An asparagine on a strand of CcmA, a Leptospiraceae protein involved in determining cell shape, sits amid the site considered here, with charged and polar side chains on the strands around it. The binder is a nanobody.

Target sequence: MAAKESRRRGEATVFASGSAFKGNLQFARPLKIQGKYEGEIKGTDALEIGPQAKIQAHIEATHVVVFGHVTGNVVATEKVELRQGATLIGNIRAPKLEIDDGVIFEGQCEMKQNAQLEKAS

Starting nanobody: QVQLVESGGGSVQAGGSLRLSCAASGKTDSIKAMGWFRQAPGKEREGVAALHVGLGFTYYADSVKGRFTVSLDNAKNTVYLQMNSLKPEDTALYYCAAAGPNPYNPLKPELYDYWGQGTQVTVSA

Predicted starting complex, target first:
């Protein structure tokens, strides 16, 4: 019984509370950030921003779930969730956006799955 | 590396228009953001307008919203700043800048890696 329950939980990389990083992060498996991060975060899986996290980053992922504080843009290919207690200052692009009651969101939201680039070439 | 060359500055009366251009050359495929910054005498350099390359988001300082438009011509690696309804307080040296990684705040000059030498814009009353 215990072994089957551990298999039901996804494995995620966790940047624990008290951590602080700067730079350009790439990830391909679920990532949870509970500390401070500054820079660029780009991945091909889900990102969770913990309730004590303070993030100053341009973020790209499949799903982004925010409990903490984010300054920057969030681009998700599937969904963004702003959960109770969250603050997001910046722009969101995602096909689906869920915002809990009491969330602080300041910025523009574009709910599209595909953006067509219309630059002169 | 990346070189940035601004052009299009000049003198104009209040209410007039100018278009600034910034041509990027060198290893431009690594650039993820480009922006315009300005510095008036005795003031700190401040963000005016910026964009992410490829993402379509644009950013404007509150003082220029509705009057200035930033745009990018990818084929020419050139970013433009259309400045309409110019005011004397827009008088400044205008710089083009480019960033390798996407900045989390595209109007923050500290997040930009490459800088042009600037072009003067003077708006008389």
């Amino acid at each position: 019984m215990a072994a089957k329950e551990s298999r039901r939980r996804g494995e995620a990389t966790v940047f624990a509370s008290g951590s602080a990083f700067k730079g350009n992060l790439q990830f391909a498996r679920p990532l949870k950030i509970q500390g401070k991060y500054e820079g660029e975060i780009k991945g091909t899986d889900a990102l969770e921003i913990g309730p004590q996290a303070k993030i100053q980053a341009h973020i790209e992922a499949t799903h982004v779930v925010v409990f903490g504080h984010v300054t920057g843009n969030v681009v998700a290919t599937e969904k963004v969730e702003l959960r109770q207690g969250a603050t997001l200052i910046g722009n969101i692009r995602a096909p689906k956006l869920e915002i809990d009651d009491g969330v602080i969101f300041e910025g523009q939201c574009e709910m599209k799955q595909n953006a067509q680039l219309e630059k002169a070439s | 590396q990346v070189q940035l060359v601004e052009s299009g500055g000049g003198s104009v009366q209040a209410g007039g228009s100018l278009r600034l251009s910034c041509a990027a050359s060198g290893k431009t495929d690594s650039i993820k953001a480009m922006g315009w910054f300005r510095q008036a005498p005795g003031k700190e350099r401040e963000g005016v307008a910026a964009l992410h390359v490829g993402l379509g988001f644009t950013y404007y300082a509150d003082s220029v919203k509705g009057r200035f438009t930033v745009s990018l011509d990818n084929a020419k690696n050139t970013v433009y700043l259309q400045m309409n309804s110019l005011k004397p307080e827009d008088t400044a040296l205008y710089y083009c800048a480019a960033a390798g990684p996407n900045p989390y705040n595209p109007l923050k000059p500290e997040l930009y890696d490459y800088w042009g030498q600037g072009t003067q814009v003077t708006v008389s009353a």

All structures and effects on binding here are computed predictions, not measurements. Numbering runs sequentially along each chain, not by an antibody scheme.

In the binder's CDR2 loop, H52 and Y59 hydrogen-bond to that asparagine, N73, while L55 and F57 meet target R93. In CDR3, P101, N102 and Y104 reach a patch including target N24, E38, E40 and H58. Each step mutates the template, meaning the best design so far.

The first step, F57Y, alters a ring resting on target N91 and R93. The variant's predicted interaction loses much of its strength against the template, and no reliable pose emerges. The added hydroxyl may be hard to accommodate there.

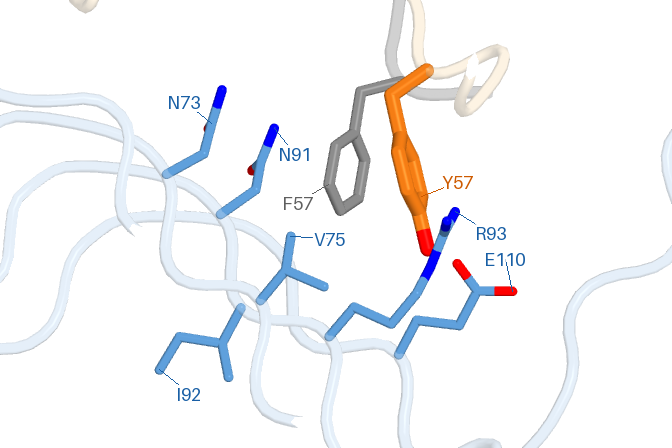
F57Y overlaid on the template's pose, with the old side chain gray, the new one orange and target residues, including N91 and R93, blue. Each close-up shows one of several predicted models, with close polar atoms joined by dashes; the discussion ignores those that don't recur across predictions.

P101Q/Y104T replaces a proline lying against target N24 and a tyrosine that covers target E38, Q56 and A57, hydrogen-bonding to E38 and Q56. The complex is predicted to bind far less tightly than the template. It has no dependable pose; lost loop stiffness or lost aromatic surface could be responsible.

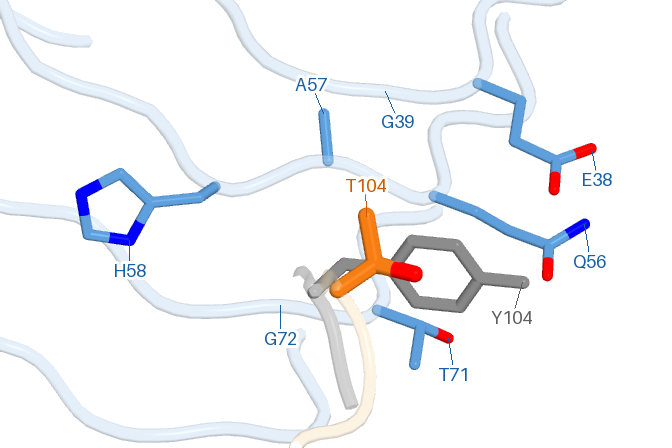
Y104T overlaid on the template's pose, near target E38, Q56 and A57.

L55D/Y104F puts a charge where the CDR2 leucine makes a backbone hydrogen bond with target R93, and removes the tyrosine hydroxyl near target E38 and Q56. The binder ends up binding far worse in the prediction. Its placement is uncertain, and neither mutation can be blamed alone.

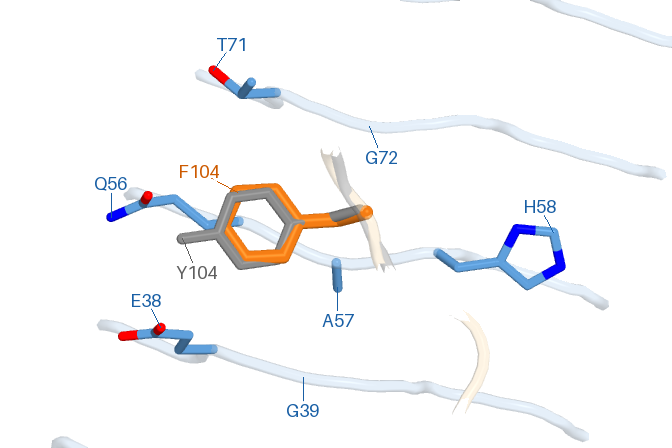
Y104F overlaid on the template's pose, near target E38 and Q56.

N102H/P103Y changes a CDR3 asparagine that hydrogen-bonds to target E40 and leans on H58, plus a proline that grazes H58. The computed interaction loses a great deal of strength. No clear pose results, perhaps because bulkier residues distort the loop.

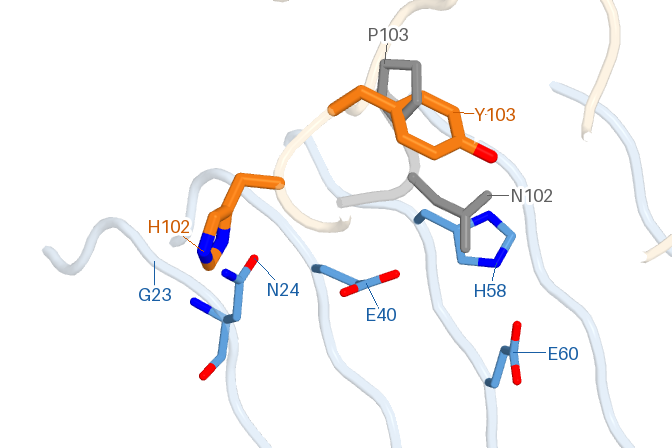
N102H/P103Y overlaid on the template's pose, near target E40 and H58.

Y59Q replaces the CDR2 tyrosine hydrogen-bonded to target N73. The complex is predicted to bind more tightly, and this variant becomes the template. Q59 makes no lasting contact with the target, so the contacts do not explain the gain.

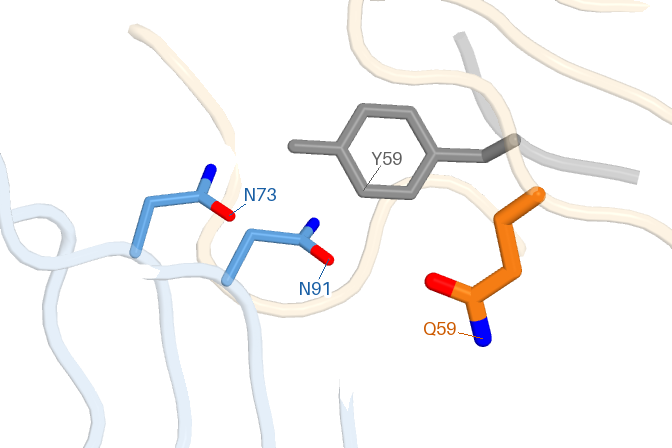
Y59Q beside target N73 and N91.

F57W/L111Q enlarges the ring now lying on target N73, N91 and R93, and replaces a CDR3 leucine that brushes target E38. The binder ends up with better predicted binding, and both mutations are kept. W57 spreads over target N73, V75, N91, I92, R93 and E110, hydrogen-bonding to E110, while Q111 has no stable partner. The pose shifts: binder P103 gains a backbone hydrogen bond to target N73, and binder Y104 leaves target T71. The broad indole, with its NH donor, plausibly helps, though this step does not isolate it.

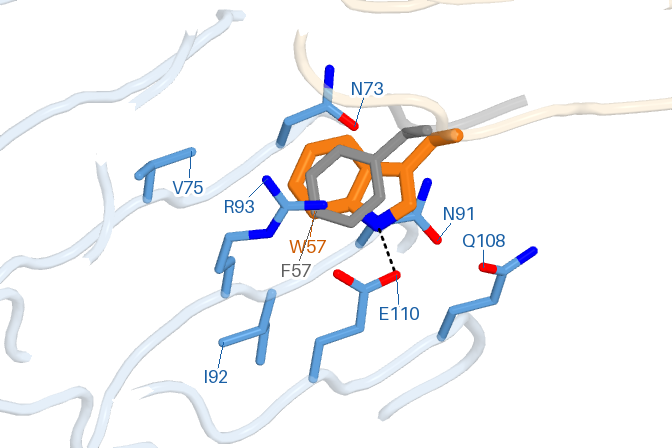
F57W among target N73, V75, N91, I92, R93 and E110.

H52D/P101K exchanges the histidine hydrogen-bonded to target N73 and a proline now only skimming target N24 and E40. The modelled interaction gains strength, so both mutations enter the template. D52 has no persistent contact, and K101 lies against target E40. Binder L55 reaches target V75 and binder N102 hydrogen-bonds to target K42, while P103 loses its backbone bond and binder K32 approaches the like-charged K42. A lysine beside a glutamate may be favorable, but either mutation could account for the gain.

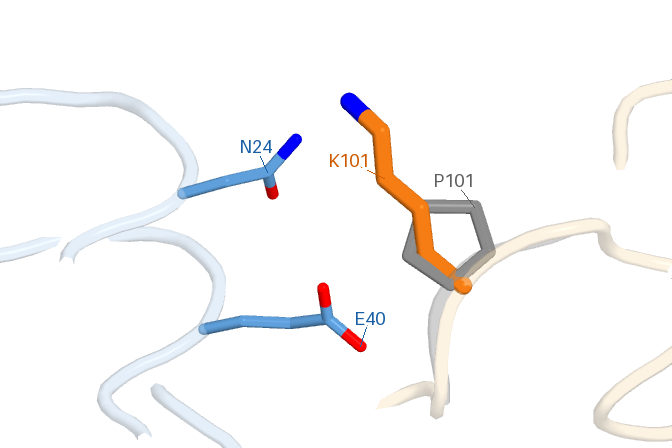
P101K beside target N24 and E40.

W57L swaps the indole spanning target N73, V75, N91, I92, R93 and E110 for a smaller aliphatic group. The complex is expected to bind far less tightly. The pose moves, and leucine touches only N73 and R93, suggesting that hydrophobicity cannot replace the indole's reach and hydrogen bond.

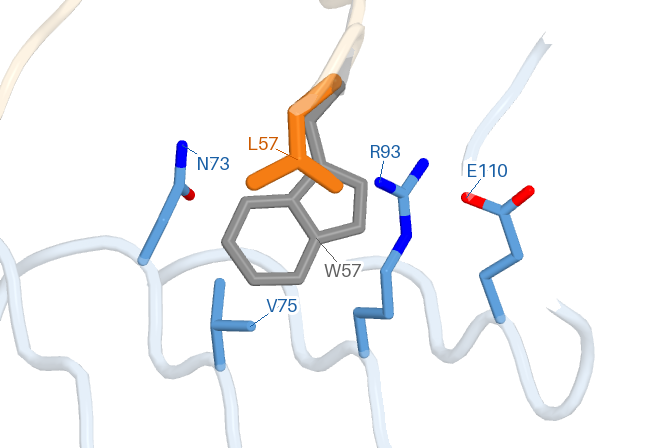
W57L near target N73, V75, R93 and E110, with the old binder laid onto the new pose.

L55Y/W57N changes the same tryptophan along with the leucine contacting target V75 and R93. The binder ends up binding much worse in the model. Y55 retains the backbone bond to R93, lies on target H58, E60 and V75, and hydrogen-bonds to E60, whereas N57 only hydrogen-bonds to R93. The new contacts apparently cannot offset the lost indole.

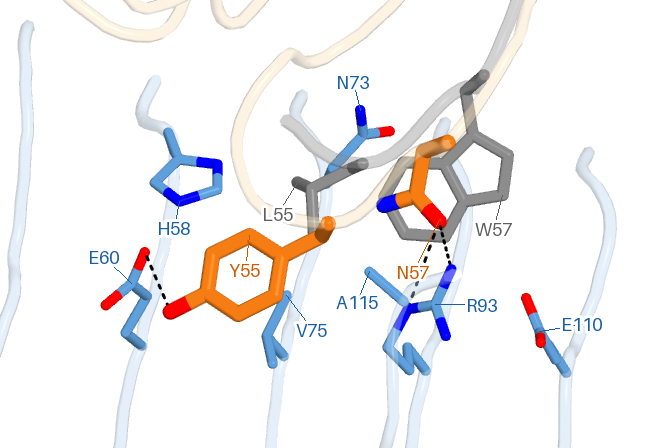
L55Y/W57N among target H58, E60, V75 and R93.

Y104K replaces the ring that covers target E38, Q56 and A57 and hydrogen-bonds to E38. The predicted interaction weakens sharply, leaving no trustworthy pose. Lysine could in principle pair with E38, so this patch seems to need a flat ring more than an opposite charge.

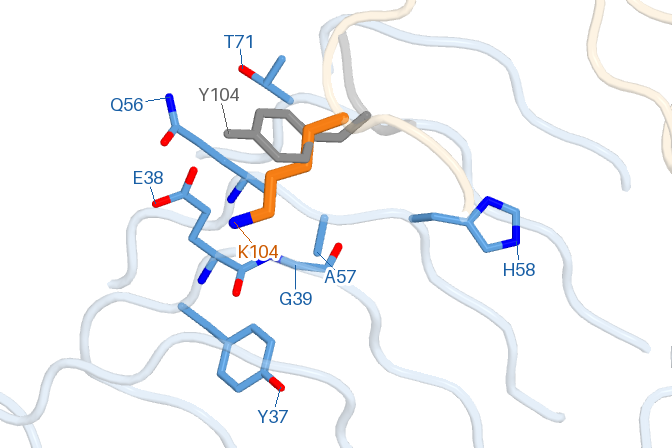
Y104K overlaid on the template's pose, near target E38, Q56 and A57.

W57L/Y104L removes the rings facing target R93 and E38, respectively. The complex is computed to bind far less tightly. No pose is well defined, consistent with the earlier losses at each position alone.

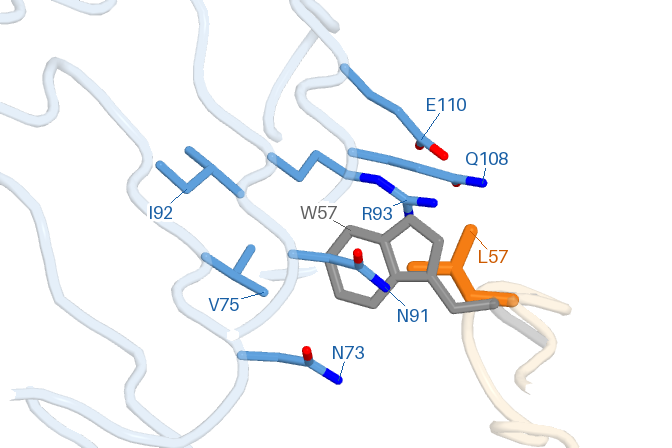
W57L overlaid on the template's pose, near target N91, R93 and E110.

G54N adds a side chain at a CDR2 glycine with no regular target contact. The binder is predicted to bind about as well as before, and the template stays unchanged. N54 also finds no partner, which probably explains the tolerance.

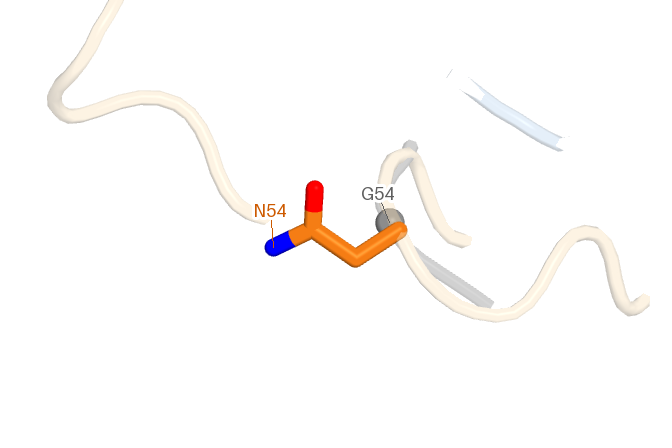
G54N, with no target residue close enough to draw.

G54D/Y104W changes that free glycine and the tyrosine on target E38, Q56 and A57. The modelled interaction roughly keeps its strength, and neither mutation is adopted. D54 stays unengaged; W104 loses the hydrogen bond but covers the same residues plus target T71. Extra aromatic surface may compensate for the missing bond.

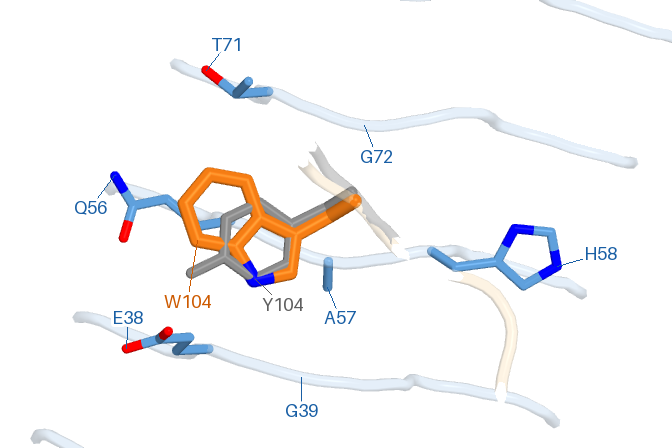
Y104W beside target E38, Q56, A57 and T71.

G54Q/W57S pairs another change at the glycine with removal of the indole bonded to target E110. The complex is predicted to bind much less tightly and has no convincing pose. Serine is the likelier cause, since position 54 tolerates other polar residues.

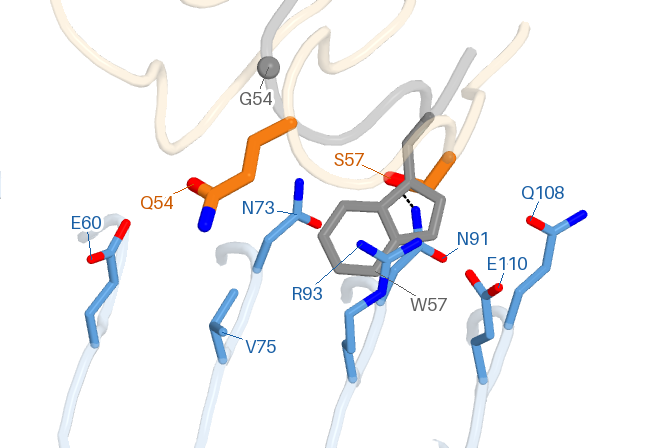
G54Q/W57S with target E60, N73, V75, R93 and E110.

P103F replaces the CDR3 proline at the edge of target H58. The binder ends up with far worse computed binding and cannot be placed reliably. Because proline contributes so little contact, its role may be to shape the loop between N102 and Y104.

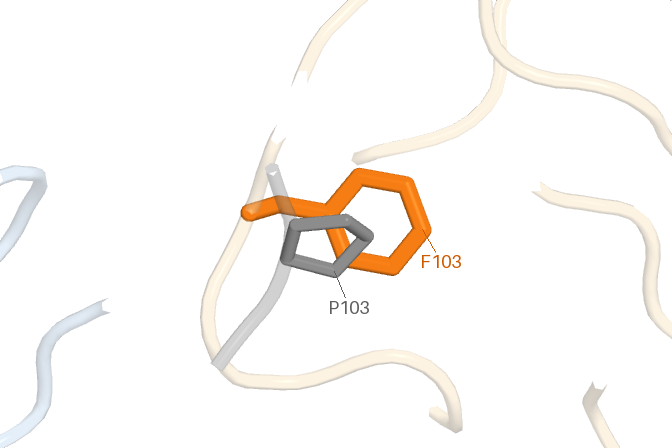
P103F, with no target residue near enough to show.

Q59Y restores tyrosine where the CDR2 glutamine has no lasting target contact. The predicted interaction gains strength over the template, and the mutation is kept. Binder Y59 and D52 both now hydrogen-bond to target N73, while binder L55 leaves target V75. The opposite change was favored earlier, so the value of tyrosine probably depends on its surroundings, which now include D52 and W57.

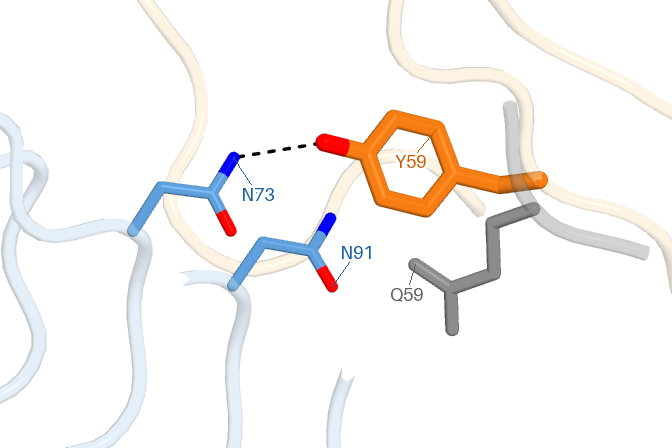
Q59Y beside target N73 and N91.

W57L, made on this updated template, removes the indole stretching from target N73 to E110. The complex is expected to bind far less tightly, and no settled pose appears. The restored bonds to N73 seemingly cannot stand in for tryptophan.

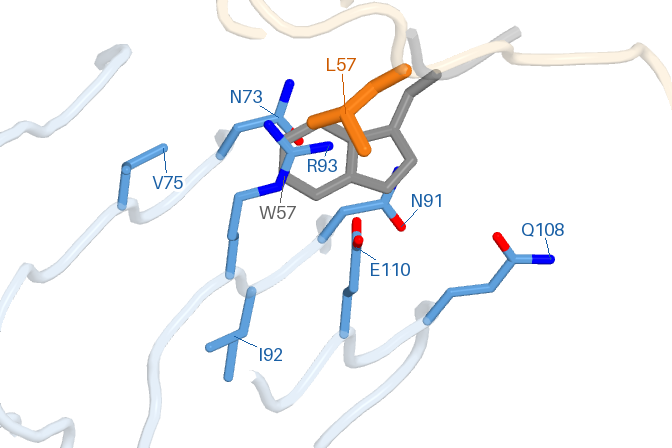
W57L among target N73, V75, N91, R93 and E110.

The best design overall is H52D/F57W/P101K/L111Q, predicted with a confident interface to bind far better than the start.

Final sequence: QVQLVESGGGSVQAGGSLRLSCAASGKTDSIKAMGWFRQAPGKEREGVAALDVGLGWTYYADSVKGRFTVSLDNAKNTVYLQMNSLKPEDTALYYCAAAGKNPYNPLKPEQYDYWGQGTQVTVSA

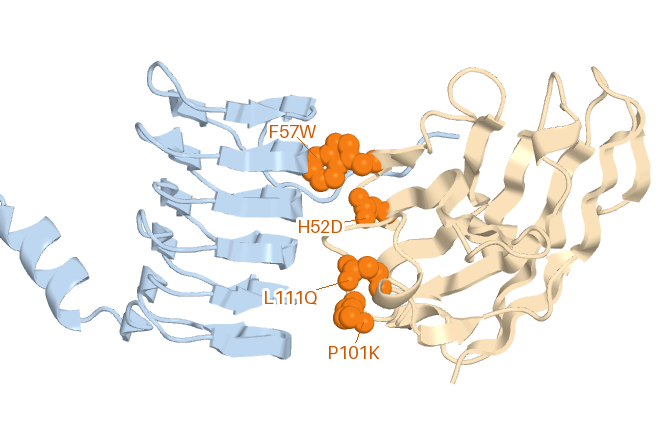
The whole final complex, with the target pale blue, the binder pale orange and side chains that differ from the start as orange spheres.

The predictions favor an aromatic anchor in each of CDR2 and CDR3. Binder position 57 does best with tryptophan, covering the target strands around V75, N91 and R93 and hydrogen-bonding to E110. Position 104 takes tyrosine or tryptophan against target E38, Q56 and A57. Polar contacts support these anchors: binder D52 and Y59 meet target N73, though the benefit of Y59 depends on context, and binder K101 and N102 meet target E40, with N102 also reaching K42 and H58. Binder L55 supplies a backbone bond to target R93, and position 54 has room for small polar residues.

The predictions argue against tyrosine or nonaromatic residues at 57, loss of the ring at 104, and bulky replacements for P103. Even on this polar surface, they prefer broad rings that can also donate a hydrogen bond.